The target is bacterial hemoglobin: MLTERQISIVQSTWMQAAQQADAVAKLFYTRLFEIAPEVRPLFKGELEQQGRKLMAMLAVAVNGLPKLDQIVPAVQDLGRRHHEYGVEDEDYESVGEALLWTLEQGLGEAFTEEARDAWTLTYTTLADVMKAAAPSSAT

The starting nanobody, numbered sequentially along its chain, is: QVQLVESGGGLVRTGGSLRLSCAASGSDIRVNIFKWYRQAPGLQREWIATIYLFGNTNYASSVEGRFTGSRENEETVYLYLNNLEPEDTAVYYCEVKDLVRGESYWGQGTQVTVSS

Folding the sequences together gives this model.
């Protein structure tokens, strides 16, 4: 469970990252494809457009953290869509690593151990909801 | 290729202030980290500040509290030098690290001279 302090840290560091949204997205994809080149085919279209979608999704998730139950249905739908596109459970680990590395490169000293823990818990919470939403059978 | 130009150096008295600039040119370097270094005569080049992509900065203990780095945009950073002392006399260099390609580029430096 995210604490009020952890939500505050995530939201304040996110505000800094969001001012450089194009750079954040570009750095994220650079790192992701370096550590997990096999996921590249899952990202269709121009990476600039995919980056804007990523940043918009992160903004919704981060802004919704104080009332996480209200965004759960949207996060579940996102998880089902990723499953339909071929995202494996292991791919979420690579995405998380790339995200944390990107925040570290952008924030430097401000990406404290406490901030890393808050972001890790935020990401794993959302990723678990996404993975649990993926169907194992056709309906 | 990427080119860096430092500027803003000059002669100042002890206790004075300067603003150094570092401007990178080249369309491929918008995702980066900037670093400032200095080299006094007869000494090795010394790291003094890192300006991260989002503008946060780290400083060497020798300059912390007196120097302030800031990011203007993707291609330009500043270093504000305050309360200068004669031992701050050096050529100040800027490095930009392209985080996408993993390559670094250096400027030619700008001279700062602090007189008693």
């Amino acid at each position: 469970m995210l604490t009020e302090r952890q939500i505050s840290i995530v939201q304040s560091t996110w505000m800094q990252a969001a001012q450089q949204a194009d750079a954040v997205a570009k750095l994220f994809y650079t790192r992701l494809f370096e550590i997990a080149p096999e996921v590249r085919p899952l990202f269709k279209g121009e990476l600039e457009q995919q980056g804007r979608k990523l940043m918009a999704m992160l903004a919704v998730a981060v802004n919704g953290l104080p009332k996480l139950d209200q965004i759960v249905p949207a996060v579940q739908d996102l998880g089902r869509r990723h499953h339909e596109y071929g995202v494996e459970d292991e791919d979420y680990e690579s995405v998380g690593e790339a995200l944390l590395w990107t925040l570290e490169q952008g924030l430097g000293e401000a990406f404290t151990e406490e901030a890393r823990d808050a972001w890790t818990l935020t990401y794993t919470t959302l990723a678990d909801v996404m993975k649990a939403a993926a169907p194992s059978s056709a309906t | 290729q990427v080119q860096l130009v430092e500027s803003g150096g000059g002669l100042v008295r002890t206790g004075g202030s300067l603003r150094l600039s570092c401007a990178a040119s080249g369309s491929d370097i918008r995702v980066n980290i900037f670093k400032w270094y200095r080299q006094a005569p007869g000494l090795q080049r010394e790291w003094i500040a890192t300006i991260y992509l989002f503008g946060n900065t780290n400083y060497a203990s020798s300059v912390e509290g007196r120097f302030t780095g800031s990011r203007e945009n993707e291609e330009t950073v500043y270093l504000y030098l305050n309360n200068l002392e004669p031992e701050d006399t050096a050529v100040y260099y800027c490095e930009v690290k392209d985080l996408v390609r993993g390559e670094s580029y250096w400027g030619q430096g700008t001279q700062v001279t602090v007189s008693s």

Every structure and every change in binding described here is predicted, not measured.

Q: Does the F54L variant match, exceed or fall short of the starting design?

A: Its predicted binding falls short, so the start remains the running best. The binder's Phe54, in CDR2, rests against target Ala17, Gln20, Val24, Gly106 and Leu107, with a backbone hydrogen bond to Gly106. The variant has no reliable pose, perhaps because shorter, branched leucine fits this largely nonpolar patch poorly.

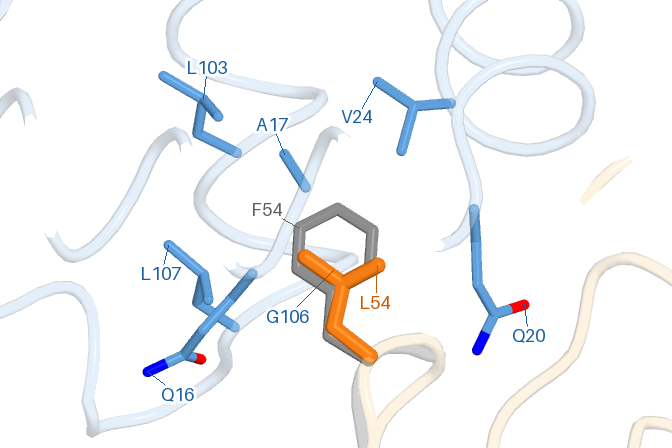
F54L near target Ala17, Gln20 and Leu107, with the old side chain gray, the new one orange and target residues blue. Dashes in these pictures mark polar contacts in a single prediction; the text follows the consensus of the predictions, so the two can differ.

Q: Would F54I, G55A and N58R be worth keeping?

A: No, predicted binding declines, and the pose is uncertain. The mutations replace both the Phe54 ring and Asn58, which lay against target Glu109. Arginine could in principle pair with that glutamate, but any such benefit fails to rescue the combination.

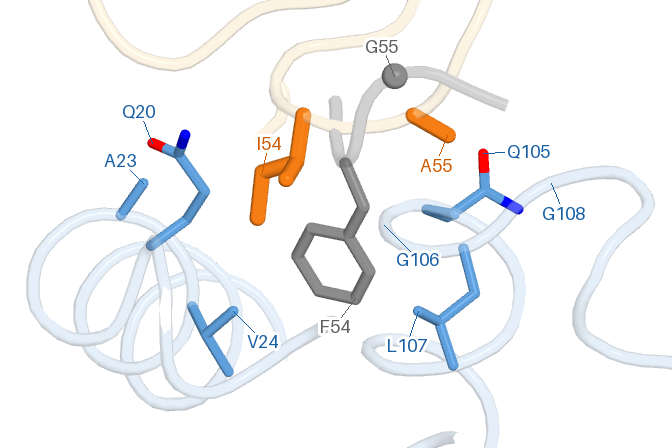
F54I and G55A near target Gln20, Val24 and Gly106.

Q: Do L53E, T57S and N58W diminish binding?

A: Yes, the prediction is weaker, with no dependable pose. Binder Leu53 touched target Ala23, while Asn58 and, marginally, Thr57 met target Glu109. A charge beside nonpolar Ala23 may be costly, though tryptophan's bulk could also be responsible.

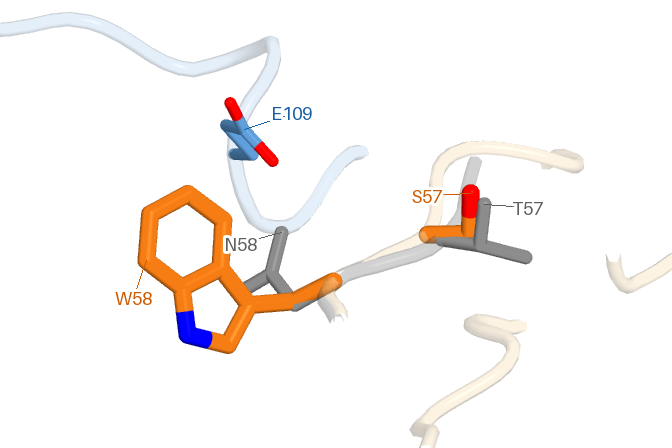
N58W and T57S laid onto the earlier pose, beside target Glu109.

Q: How does R30W compare with the running best?

A: It exceeds it in predicted binding and becomes the running best. Arg30, in CDR1, held a positive charge near the target's positive Lys26, whereas tryptophan lies against target Asp22, Ala23 and Lys26. Less repulsion and more packing plausibly outweigh the loss of binder Asn56's hydrogen bond to the target's Leu107 backbone.

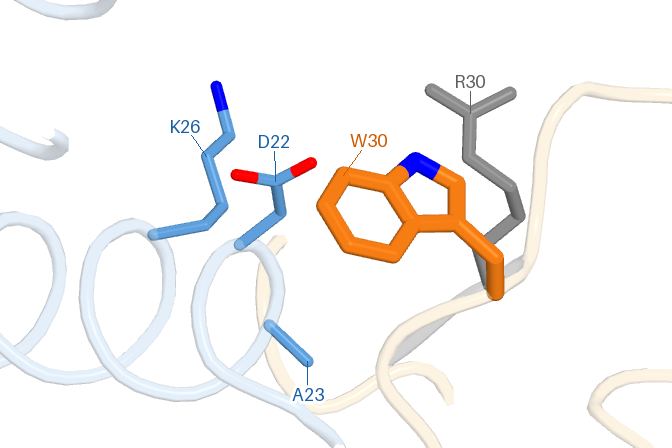
R30W beside target Asp22, Ala23 and Lys26.

Q: Are V31A, F54L and N56D worth adopting?

A: No, computed binding drops sharply, and the binder cannot be placed reliably. Its Val31 covered target Ala23, Lys26 and Leu27, and its Asn56 touched target Leu107. Shrinking valine, adding a charge and repeating F54L could each contribute.

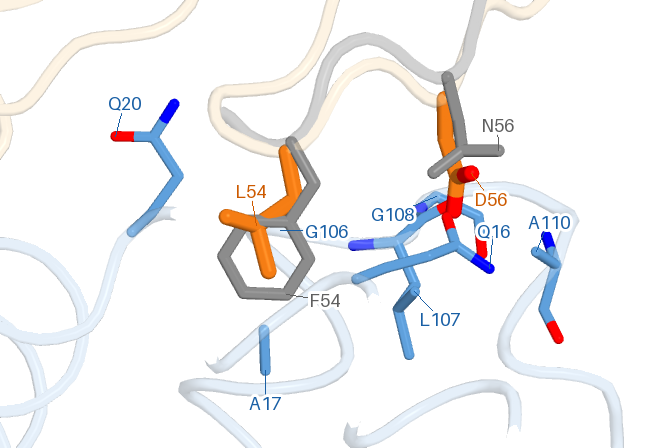
F54L and N56D laid onto the earlier pose, near target Gln16, Gln20 and Leu107.

Q: Is binding diminished with L53Y, F54M and S104N?

A: No, it is predicted to be greatly enhanced, and all three mutations carry forward. Where Leu53 reached only target Ala23, tyrosine also meets Leu27, Gln105 and Gly106 and hydrogen bonds to the Thr102 backbone. Flexible Met54 gives up target Val24 but keeps phenylalanine's other contacts, while Asn104, like the serine before it, makes no steady contact. Tyrosine's longer reach and hydroxyl look like the main gain, although this variant cannot isolate them.

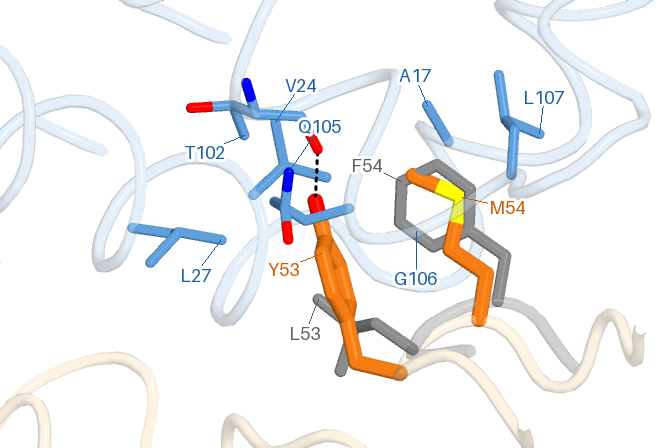
F54M and L53Y near target Leu27, Thr102 and Gly106.

Q: Does I29L match, beat or trail the running best?

A: It roughly matches it in predicted binding and is not kept. Neither side chain steadily touches the target, which may explain the indifference.

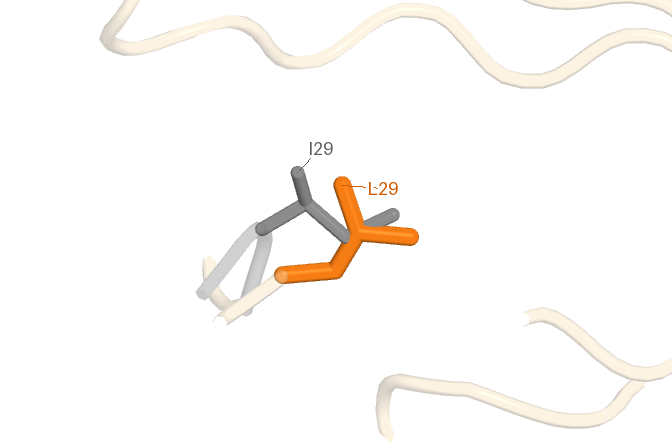
I29L, with no target residue close enough to draw.

Q: Would K97R be worth keeping?

A: Not especially; modelled binding barely changes, so Lys97 stays. This CDR3 swap preserves the positive charge, and neither residue has a lasting target contact.

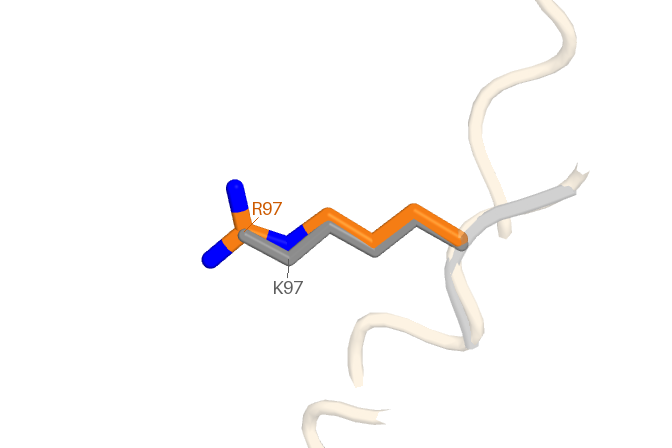
K97R, with no target residue near enough to show.

Q: Do Y52R, N56S and V100F weaken binding?

A: Yes, predicted binding is far weaker, and no trustworthy pose emerges. Binder Tyr52 lay across target Gln105, Gly106 and Gly108, Asn56 hydrogen bonded to target Gln16, and Val100 touched target Lys26. A flat ring may suit that glycine-rich surface better than arginine, but the three effects cannot be separated.

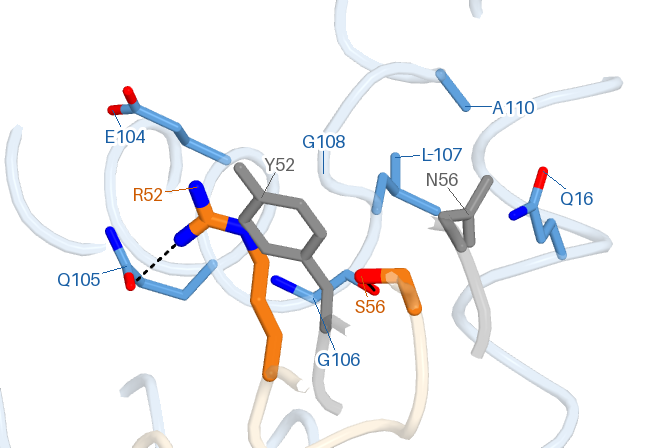
Y52R and N56S near target Gln16, Gly106 and Gly108.

Q: Where does N58Y stand against the running best?

A: It falls far short in predicted binding. Asn58 hydrogen bonded to the backbone of target Glu109; tyrosine bonds to those of Leu107 and Ala110 instead. Although binder Val31 and Met54 gain contacts, Trp30 loses target Asp22 and Ala23, and Val31 also loses Ala23. The larger residue may shift the whole binder unfavorably.

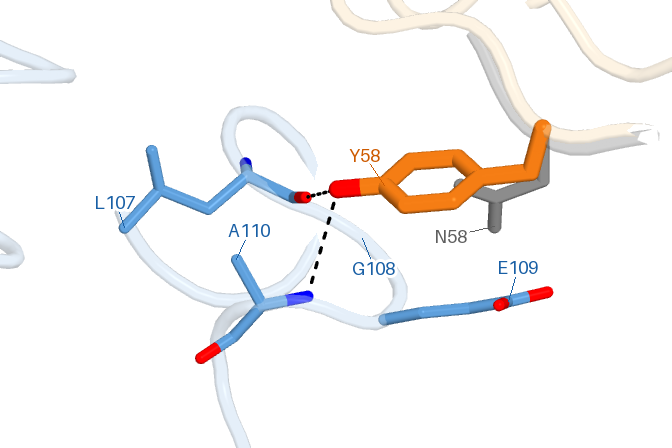
N58Y near target Leu107, Glu109 and Ala110, with the old binder laid onto the new pose.

Q: Is W30N worth adopting?

A: No, expected binding declines steeply, leaving the pose unresolved. Small, polar asparagine probably cannot replace tryptophan's packing against target Asp22, Ala23 and Lys26, and no other mutation is present to compensate.

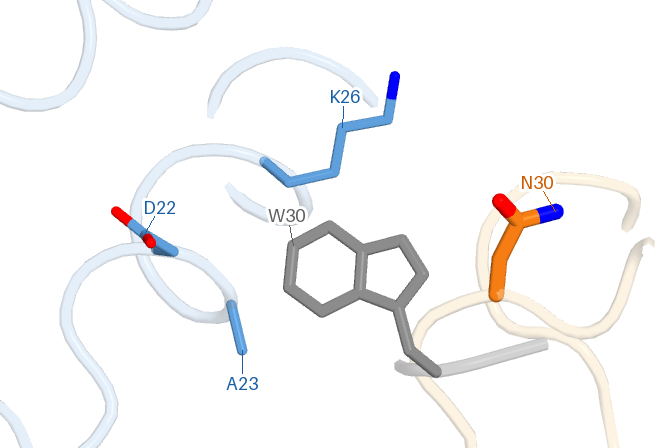
W30N laid onto the earlier pose, beside target Asp22, Ala23 and Lys26.

Q: Is binding diminished by W30S, N58Y and L99T?

A: Yes, greatly in the prediction, with no convincing pose. The variant removes the Trp30 ring, repeats the unfavorable N58Y and puts polar threonine where binder Leu99 met the target's hydrophobic Leu27. Any of these could matter.

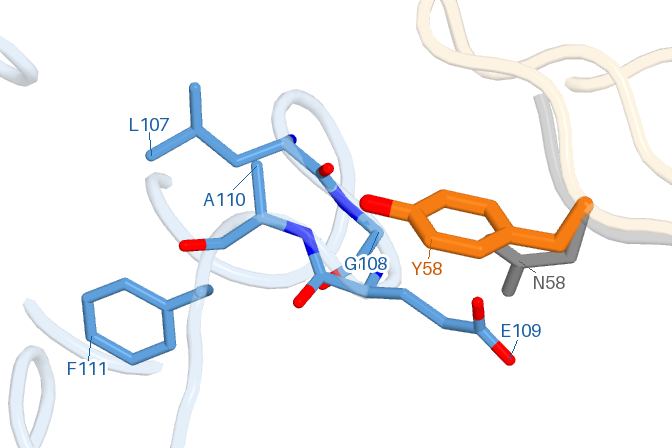
N58Y laid onto the earlier pose, near target Leu107, Glu109 and Ala110.

Q: Does the W30S, Y53L and M54F variant retain, exceed or fall short of the running best's binding?

A: It is predicted to fall far short. Ser30 only grazes target Lys26, and Leu53 retreats to target Ala23 alone, without the bond to Thr102. Phe54 regains target Val24, and binder Asp28 forms a salt bridge with Lys26, but these gains apparently cannot cover the losses.

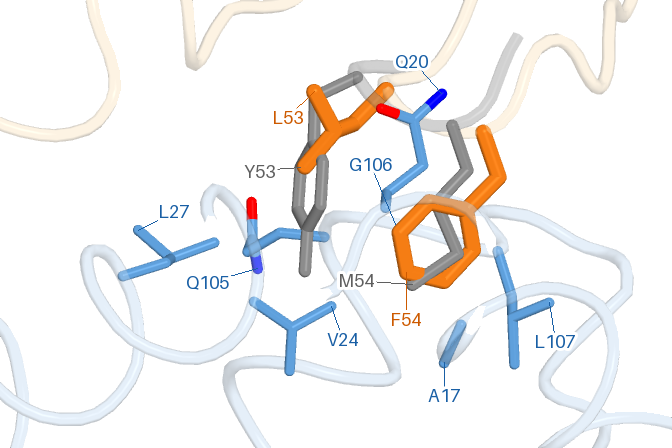
M54F and Y53L near target Val24, Leu27 and Gly106.

Q: Would L99I be worth carrying forward?

A: No, computed binding falls heavily, and the binder's placement becomes uncertain. Leu99 sat against target Leu27. Isoleucine is similarly hydrophobic but branches closer to the backbone, which suggests that shape matters here.

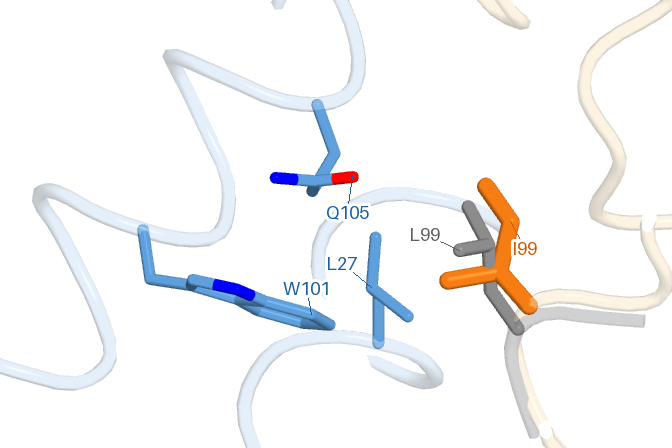
L99I near target Leu27, Trp101 and Gln105.

Q: Does V31W reduce binding?

A: Yes, the predicted loss is large, with no reliable pose. Val31 fitted against Ala23 and Leu27 on a target helix, where there is probably too little room for tryptophan.

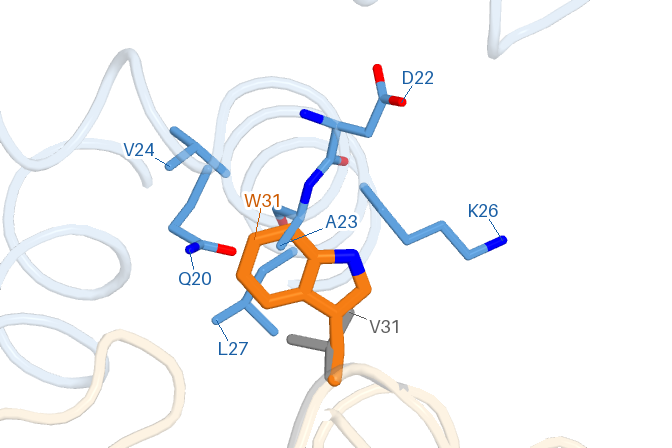
V31W laid onto the earlier pose, near target Ala23, Lys26 and Leu27.

Q: How does V100A measure up to the running best?

A: Its modelled binding falls far short, and its pose is unsettled. Val100 leaned on target Lys26, and alanine may be too short to reach that lysine's hydrocarbon stem.

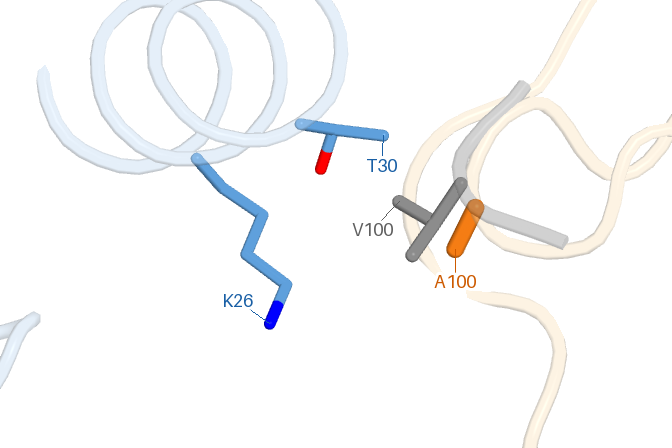
V100A laid onto the earlier pose, beside target Lys26 and Thr30.

Q: Are Y52Q, M54S and V100Y worth keeping?

A: No, predicted binding is much worse, without a dependable pose. The binder loses its ring over target Gly106 and Gly108 and its long side chain against target Ala17 and Leu107, while gaining bulk where it met Lys26. Lost packing and crowding are both plausible causes.

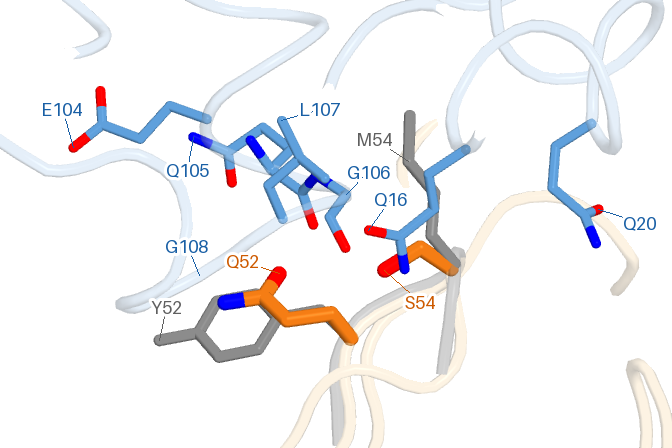
M54S and Y52Q near target Gln20, Gly106 and Gly108.

Q: Is binding diminished with I29L, W30S and I33T?

A: No, predicted binding is enhanced, and this variant becomes the running best. Leu29 still makes no steady contact, Ser30 trades tryptophan's packing for a light touch on target Lys26, and Thr33 only brushes target Gln105, where Ile33 had rested. Binder Asn58 now hydrogen bonds to target Glu109 without using its backbone, and Met54 loses its backbone bond to target Gly106. These contacts do not explain the gain, and no single mutation can take the credit.

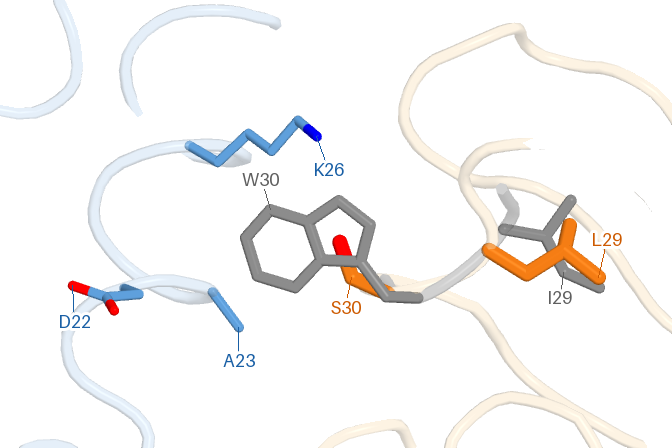
W30S and I29L near target Asp22, Ala23 and Lys26.

The best design overall carries I29L, R30S, I33T, L53Y, F54M and S104N. It has a confidently modelled interface and is predicted to bind far better than the start: QVQLVESGGGLVRTGGSLRLSCAASGSDLSVNTFKWYRQAPGLQREWIATIYYMGNTNYASSVEGRFTGSRENEETVYLYLNNLEPEDTAVYYCEVKDLVRGENYWGQGTQVTVSS

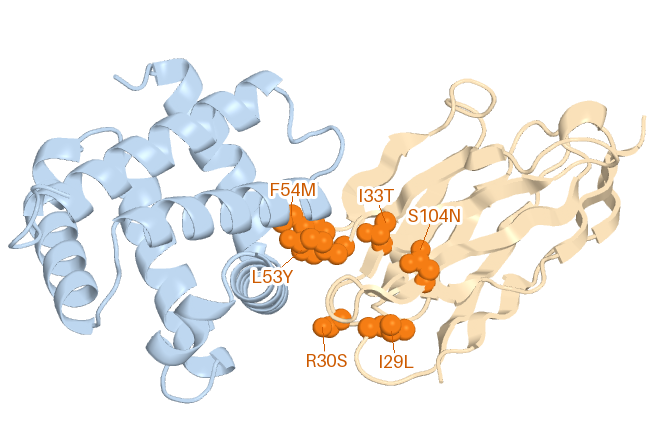
The final complex, with the target pale blue, the binder pale orange and side chains that differ from the start as orange spheres.

The predictions favor a binder whose CDR2 spans the target's Gln16 to Leu27 stretch and its Thr102 to Glu109 stretch. Binder Tyr53 bridges the two with a ring and a hydrogen bond, Tyr52 covers the target's glycines, and position 54 suits methionine or phenylalanine, with leucine faring worse. Small polar asparagines at binder positions 56 and 58 supply hydrogen bonds to target Gln16, Leu107 and Glu109.

Around target Ala23, Lys26 and Leu27, the predictions favor closely fitted aliphatic side chains: the binder's Val31, Leu99 and Val100. Binder position 30 depends on context, since tryptophan beats arginine and asparagine in single swaps, yet serine serves alongside Leu29 and Thr33. The changes to avoid are a positive charge at 30, large rings at 31 or 58, altered branching at 99 and a shortened side chain at 100.